The target is a diguanylate cyclase from Oceanospirillales, possibly a single domain of the protein. The site is a largely hydrophobic patch of strands, bordered by helices and loops.

Target sequence: MDIDFFKKYNDYYGHQSGDDALRQVAQTVKSTLRTSDRVFRYGGEELLILMPGSIGQQARICAERVRAAIEALQIPHIESDKGVLTVSIGVVESRVEAWQDLVKQADKALYQAKSQGRNQVTVADQL

The starting binder, a 70-residue minibinder: MKELIRELRREILRIIREAKENGLSADEADRLATEFIKRAVKEYGLPESAERELRNAYYEGMLSFVFPEV

The two are predicted to dock like this:
């Protein structure tokens, strides 16, 4: 999960405002998730969400709920074409893979979400 | 079966946590945990659903090893 246009957000509003926005996003993610779900910092502005026991489309449905909840915060973002802060999310379903491969597939799906217009969820490994 | 899976999950998390505490690399922790899972699946004849539960503990442990939790 990555905040859309976050570098431009920080450039316009300042890094303290960016840190505040990231804190609000992280809190919204945690409040939307189940107590069994885990959230990690993947980088300065990216979050990794682990949903143990999710099957079928449950991970996609939960990711869409997260995306919608963050958009509903209506955090102003003058450099966004939506006028508000949004996130893009890549989703992967676990099989028999090393943790690095799992993260790499999620990151690839995230890149696709960004290239397709941002503010959306993309699922990896459709085949 | 549920009690066994719970104990195996705890052991996977312990292996990874102790590897980090002992200064082992993420690759070494990965190898120890995946070798344990392979042995447990063979020893107890675990079905795919149980093996998936163990793999979920492996992912949880490795992400906690490498990344700060929010």
């Amino acid at each position: 999960m990555d905040i859309d246009f976050f570098k431009k957000y920080n450039d316009y509003y300042g890094h303290q405002s960016g840190d505040d926005a990231l804190r609000q996003v992280a809190q919204t993610v945690k409040s939307t998730l189940r107590t069994s779900d885990r959230v990690f910092r993947y980088g300065g502005e990216e979050l990794l969400i682990l949903m143990p026991g999710s099957i079928g489309q449950q991970a996609r449905i939960c990711a869409e709920r997260v995306r919608a909840a963050i958009e509903a915060l209506q955090i102003p973002h003058i450099e966004s074409d939506k006028g508000v802060l949004t996130v893009s999310i890549g989703v992967v379903e676990s099989r028999v893979e090393a943790w690095q491969d799992l993260v790499k597939q999620a990151d690839k799906a995230l890149y696709q979400a960004k290239s397709q217009g941002r503010n959306q969820v993309t699922v990896a490994d459709q085949l | 079966m549920k009690e066994l899976i719970r104990e195996l999950r705890r052991e996977i998390l312990r292996i990874i946590r102790e590897a980090k505490e002992n200064g082992l690399s993420a690759d070494e922790a990965d190898r120890l945990a995946t070798e344990f899972i392979k042995r447990a699946v063979k020893e107890y004849g675990l079905p795919e659903s149980a093996e998936r539960e163990l793999r979920n503990a492996y992912y949880e442990g490795m992400l906690s090893f490498v990344f700060p939790e929010v």

All structures and binding effects described here come from computation, not measurement. The binder's third helix and tail lie across the site, reaching from target V96 and W99, over L50 and F40, to the strand residues R38 and R41. Each mutant carries one or more swaps in the binder and is compared with the template, meaning the best design so far.

The first mutant is L63G, in the third helix, where leucine rests against target F40 and L50. The predicted result is a setback. Glycine only grazes F40, and a new hydrogen bond from binder D27 to target Q100 does not compensate. Removing the side chain probably leaves a hydrophobic hollow unfilled, and glycine also tends to destabilize helices.

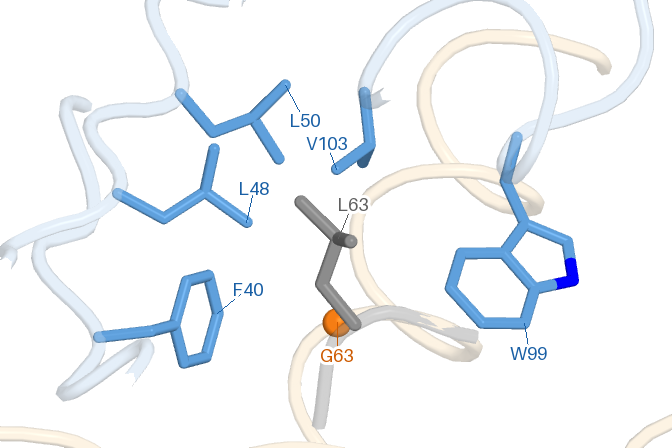
L63G near target F40, L50 and W99, with the old side chain gray, the new one orange and target residues blue. Only one of the repeated predictions is pictured each time, with dashes for its possible hydrogen bonds; the text goes by what most predictions agree on, which may be fewer bonds.

E51R reverses the charge of a third-helix residue that has no lasting contact with the target. With it in place, predicted binding is about the same as the template's. Arginine finds no partner either, which may explain the indifference, and the template is retained.

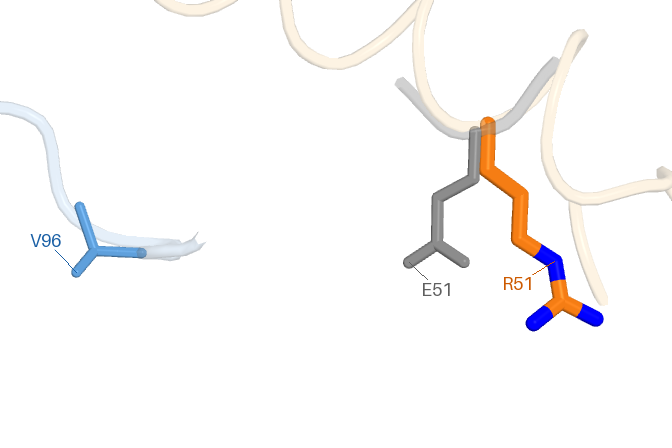
E51R beside target V96.

R55K+E60K+P68I alters an arginine that lies against target R95 and V96 and hydrogen-bonds to the R95 backbone, a glutamate that touches target L50 and forms a salt bridge with R38, and a tail proline whose backbone pairs with target R41. This mutant likely ranks below the template as a binder. K55 keeps only V96, I68 preserves the backbone bond, and K60 puts a positive charge beside R38, which loses contacts with binder S64 and E69. Repulsion is a plausible cause, though no swap is tested alone.

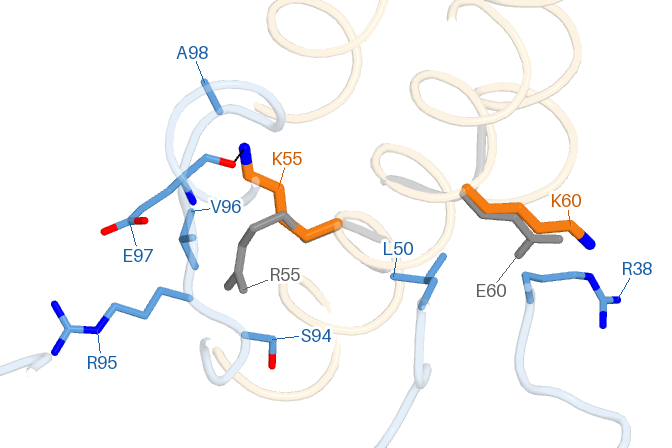
E60K and R55K with target R38, L50, R95 and V96.

In Y59E+L63F+P68L, the leucine and proline change along with a tyrosine that contacts target L50, W99 and L102 and hydrogen-bonds to the backbone of R95 and E97. Predicted affinity sinks below the template's. F63 extends its reach to target W99 and V103, and L68 keeps the backbone pairing, but E59 manages only L102 and a hydrogen bond to target S94. Trading a well-packed ring for a charge may cost more than the larger F63 returns.

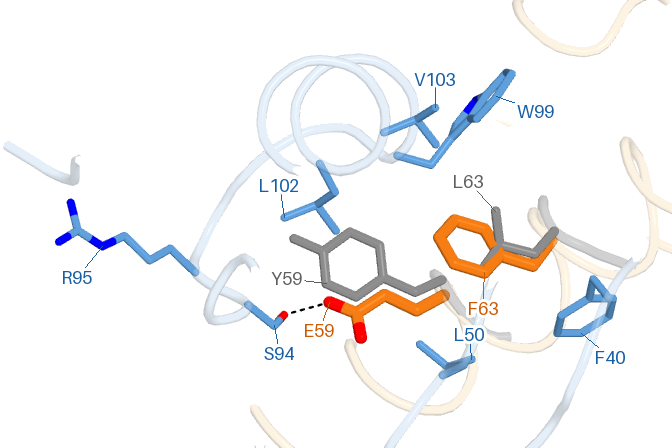
Y59E and L63F among target F40, L50, S94, W99 and L102.

E51D shortens the glutamate that has no steady target partner. The change is predicted to be neutral. Aspartate also stays clear of the target, and although binder Y59 loses its bond to the target R95 backbone, that seems to matter little. The swap is not kept.

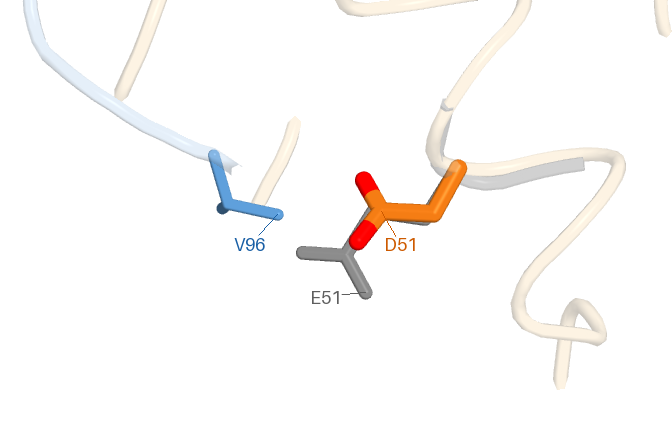
E51D beside target V96.

R55Y replaces the arginine that meets target R95 and V96. With this swap, binding is predicted to be stronger, and the mutant becomes the template. Tyrosine gives up the R95 hydrogen bond and lies against V96 and E97. Binder E51 now touches V96 and L63 reaches target W99, while Y59 loses L50. A rigid ring may cover this loop better than a flexible, charged chain does.

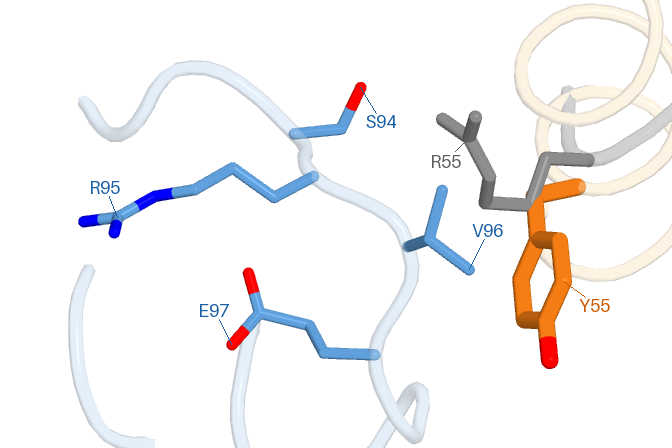
R55Y against target R95, V96 and E97.

Y58I+L63M+F67W changes the residues around target W99, which all three touch. Y58 also contacts target A98 and hydrogen-bonds to the W99 backbone, while L63 and F67 share target F40, and F67 extends to R41, Y42 and L48. The mutant likely ranks far below the template. No reliable bound arrangement emerges, so its contacts cannot be read. All the replacements are hydrophobic, suggesting that shape matters here as well as greasiness.

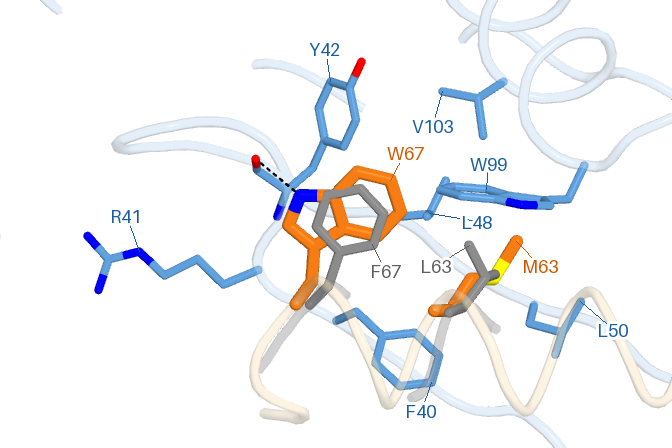
F67W and L63M with target F40, Y42, L48, L50 and W99.

I5L+Y58E+S64Q combines a first-helix position away from the interface, the tyrosine on target A98 and W99, and a serine hydrogen-bonded to target R38. Expected affinity falls far below the template's, and the binder cannot be placed with confidence. Glutamate would be a poor substitute for a ring against tryptophan, but the longer side chain at 64 could also contribute.

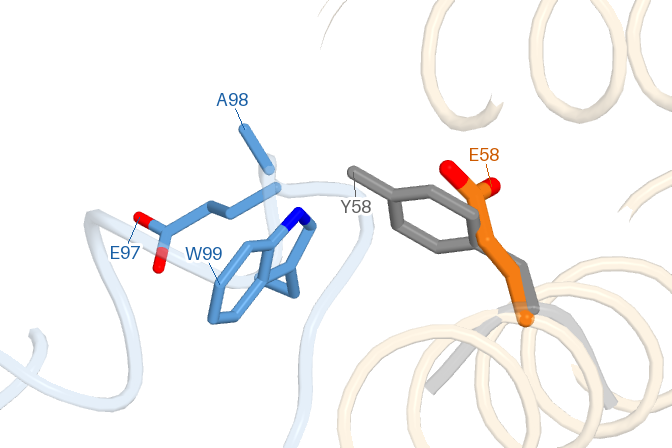
Y58E beside target E97, A98 and W99.

E60I+F67K+E69L replaces both glutamates that form salt bridges with target R38, together with the phenylalanine set among target F40, Y42, L48 and W99. The prediction is a large setback, with no dependable model of the complex. The swaps put hydrophobic groups where charges paired and a charge where a ring packed, and either mismatch could be responsible.

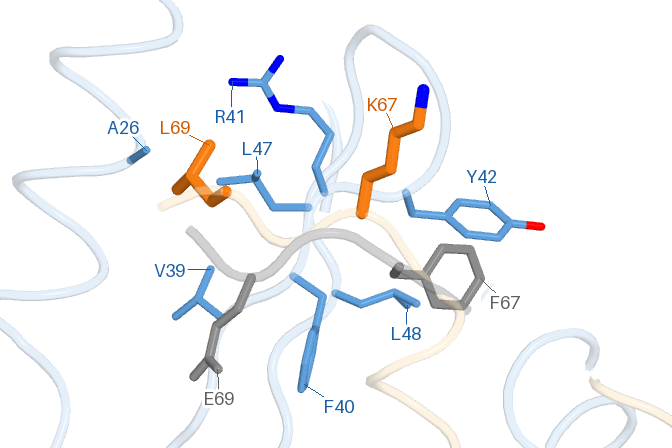
E69L and F67K, laid onto the template's pose, with target V39, F40, R41, Y42 and L48.

D27L+P68V+E69N changes a second-helix aspartate that brushes target Q100, the proline on target R41, and the tail glutamate on target R38 and F40. Modelled binding is weaker than the template's. L27 makes no lasting contact, V68 keeps the backbone bond but not the packing on R41, and N69 retains only F40. Binder S64 also loses its bond to R38, so reduced engagement of that arginine is a likely contributor.

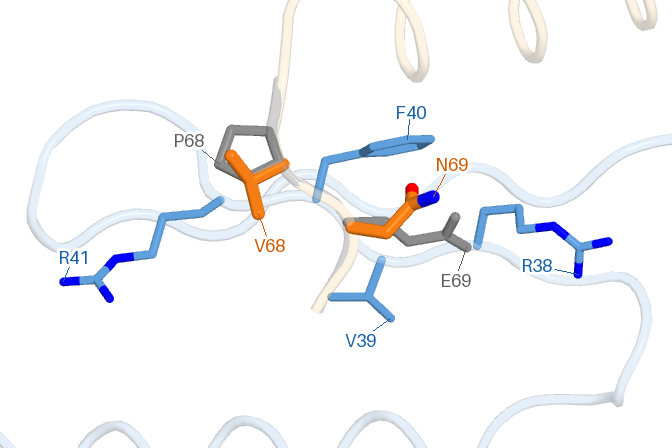
E69N and P68V along target R38, F40 and R41.

F36Y+E51I+N56Y involves a second-helix phenylalanine with no steady target contact, the glutamate now touching target V96, and an asparagine that skims target G53 and S94. The mutant likely ranks above the template as a binder, and all three swaps are carried forward. Y36 stays off the target and I51 only grazes V96, but Y56 settles onto target P52 and G53. Binder Y59 regains target L50 and bonds to S94 in place of R95, while E60 loses L50. A flat ring suits a proline-glycine surface, so Y56 may account for the gain, although its effect is not isolated.

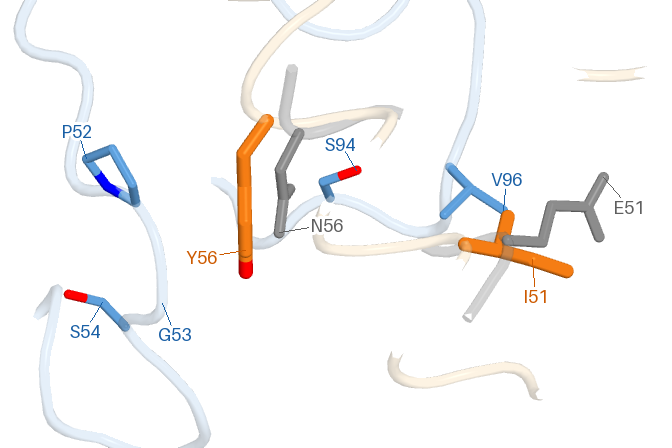
N56Y and E51I near target P52, G53, S94 and V96.

S64K lengthens a serine that, in this template, only lightly touches target R38 and F40. Predicted affinity drops below the template's. Lysine does lie against F40, but it also brings its positive charge close to R38, and repulsion probably outweighs the added contact.

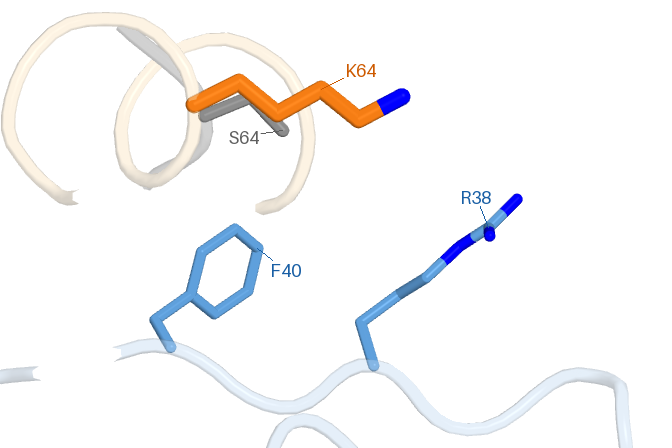
S64K beside target R38 and F40.

Y58Q+Y59W+S64Q changes that serine and the neighboring tyrosines that flank target W99, with Y59 also bonded to target S94 and the E97 backbone. The computed outcome is a large setback, and no trustworthy placement is found. Glutamine lacks the ring of Y58, and tryptophan lacks the hydroxyl of Y59 and needs more room, but the individual effects remain unknown.

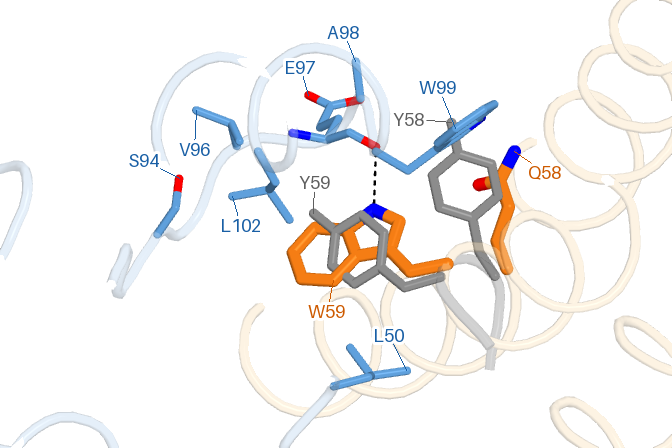
Y59W and Y58Q with target L50, S94, E97, W99 and L102.

M62W+S64V+E69W alters a third-helix methionine on target W99, the serine near target R38, and the tail glutamate paired with R38. With these swaps, binding is predicted to be far weaker. The bound geometry is too uncertain to interpret, although crowding by the tryptophans and loss of the salt bridge are both reasonable suspects.

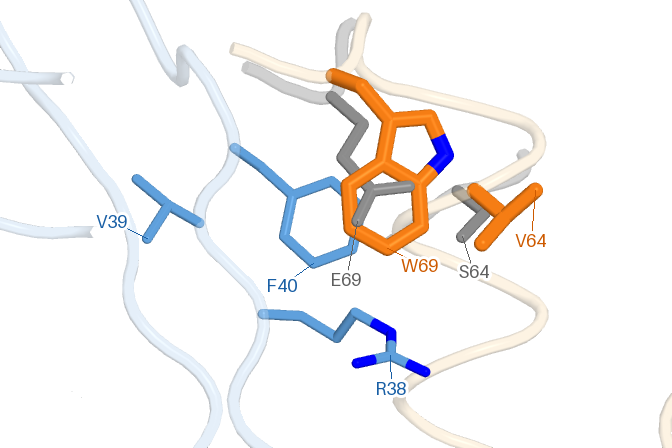
E69W and S64V with target R38, V39 and F40.

Y55W+L63A+S64G enlarges the ring on target V96, trims the leucine that now spans target F40, L48, L50 and W99, and removes the serine side chain. The mutant likely ranks far below the template. W55 still contacts V96, but A63 keeps only F40, G64 scarcely reaches it, and binder Y58 loses target A98. The result echoes L63G and again suggests that position 63 needs bulk, though the other swaps may add to the loss.

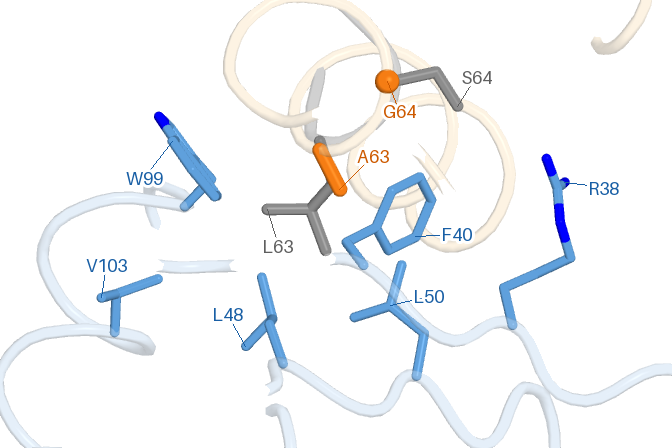
L63A and S64G over target R38, F40, L48, L50 and W99.

V70T changes the terminal valine, which rests on target V39, F40 and R41 while its backbone hydrogen-bonds to target K30 and V39. Affinity is expected to fall below the template's. Threonine keeps the backbone bonds but packs against V39 alone. Since the two side chains are similar in shape, exchanging a methyl for a hydroxyl probably costs useful nonpolar contact.

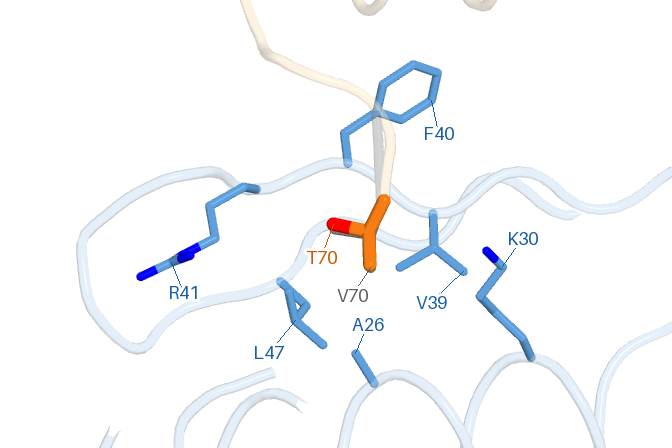
V70T with target K30, V39, F40 and R41.

R52Q replaces a third-helix arginine that makes only glancing contact with target V96. The prediction is a setback. Glutamine gains a hydrogen bond to target S94, so the contacts do not explain the loss.

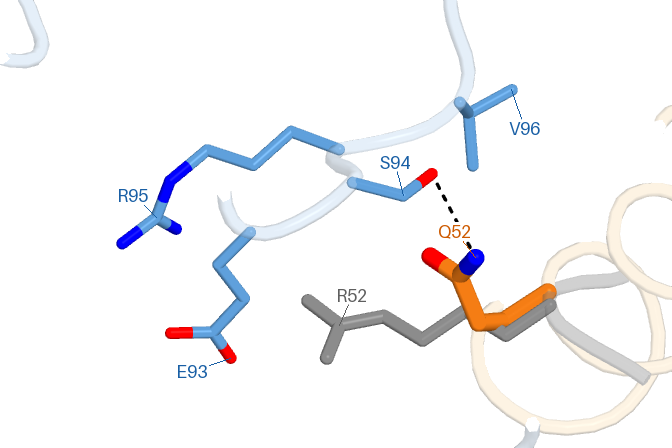
R52Q near target S94 and V96.

The best design overall is F36Y+E51I+R55Y+N56Y, which has a confidently modelled interface and is predicted to bind far better than the starting design.

Its sequence: MKELIRELRREILRIIREAKENGLSADEADRLATEYIKRAVKEYGLPESAIRELYYAYYEGMLSFVFPEV

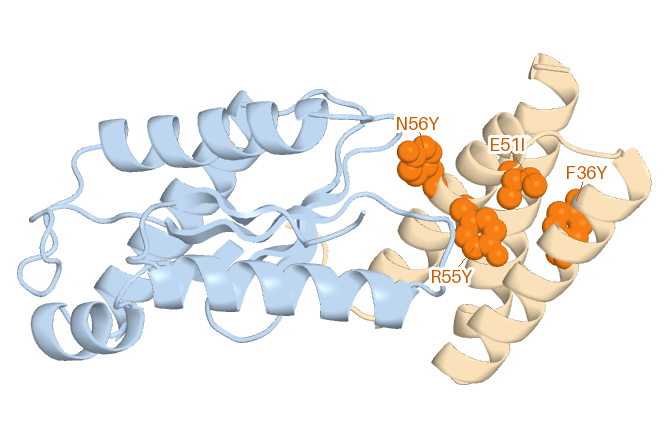
The final complex, with the target pale blue, the binder pale orange and the side chains that differ from the start shown as orange spheres.

For this target, the predictions favor a closely fitted hydrophobic center. Binder L63 and F67 cover the patch formed by target F40, L48, L50 and W99, while Y58, Y59, M62 and V66 gather around W99. Position 63 appears to need a substantial nonpolar side chain. The case for keeping aromatic residues at 58, 59 and 67 is less direct, since they change only in combinations. At the loop edge, the predictions favor tyrosine at 55 against target V96 and, less certainly, at 56 against P52 and G53. Position 51 tolerates either charge, while arginine is preferred to glutamine at 52.

At the other end, the favored arrangement has acidic residues at 60 and 69 paired with target R38, serine at 64, and a nonpolar valine at 70, with the tail backbone bonded to target V39 and R41. The changes to avoid, on these predictions, are a positive charge near R38, a hollow at 63, charged replacements for the central rings, and a polar side chain at the tip of the tail.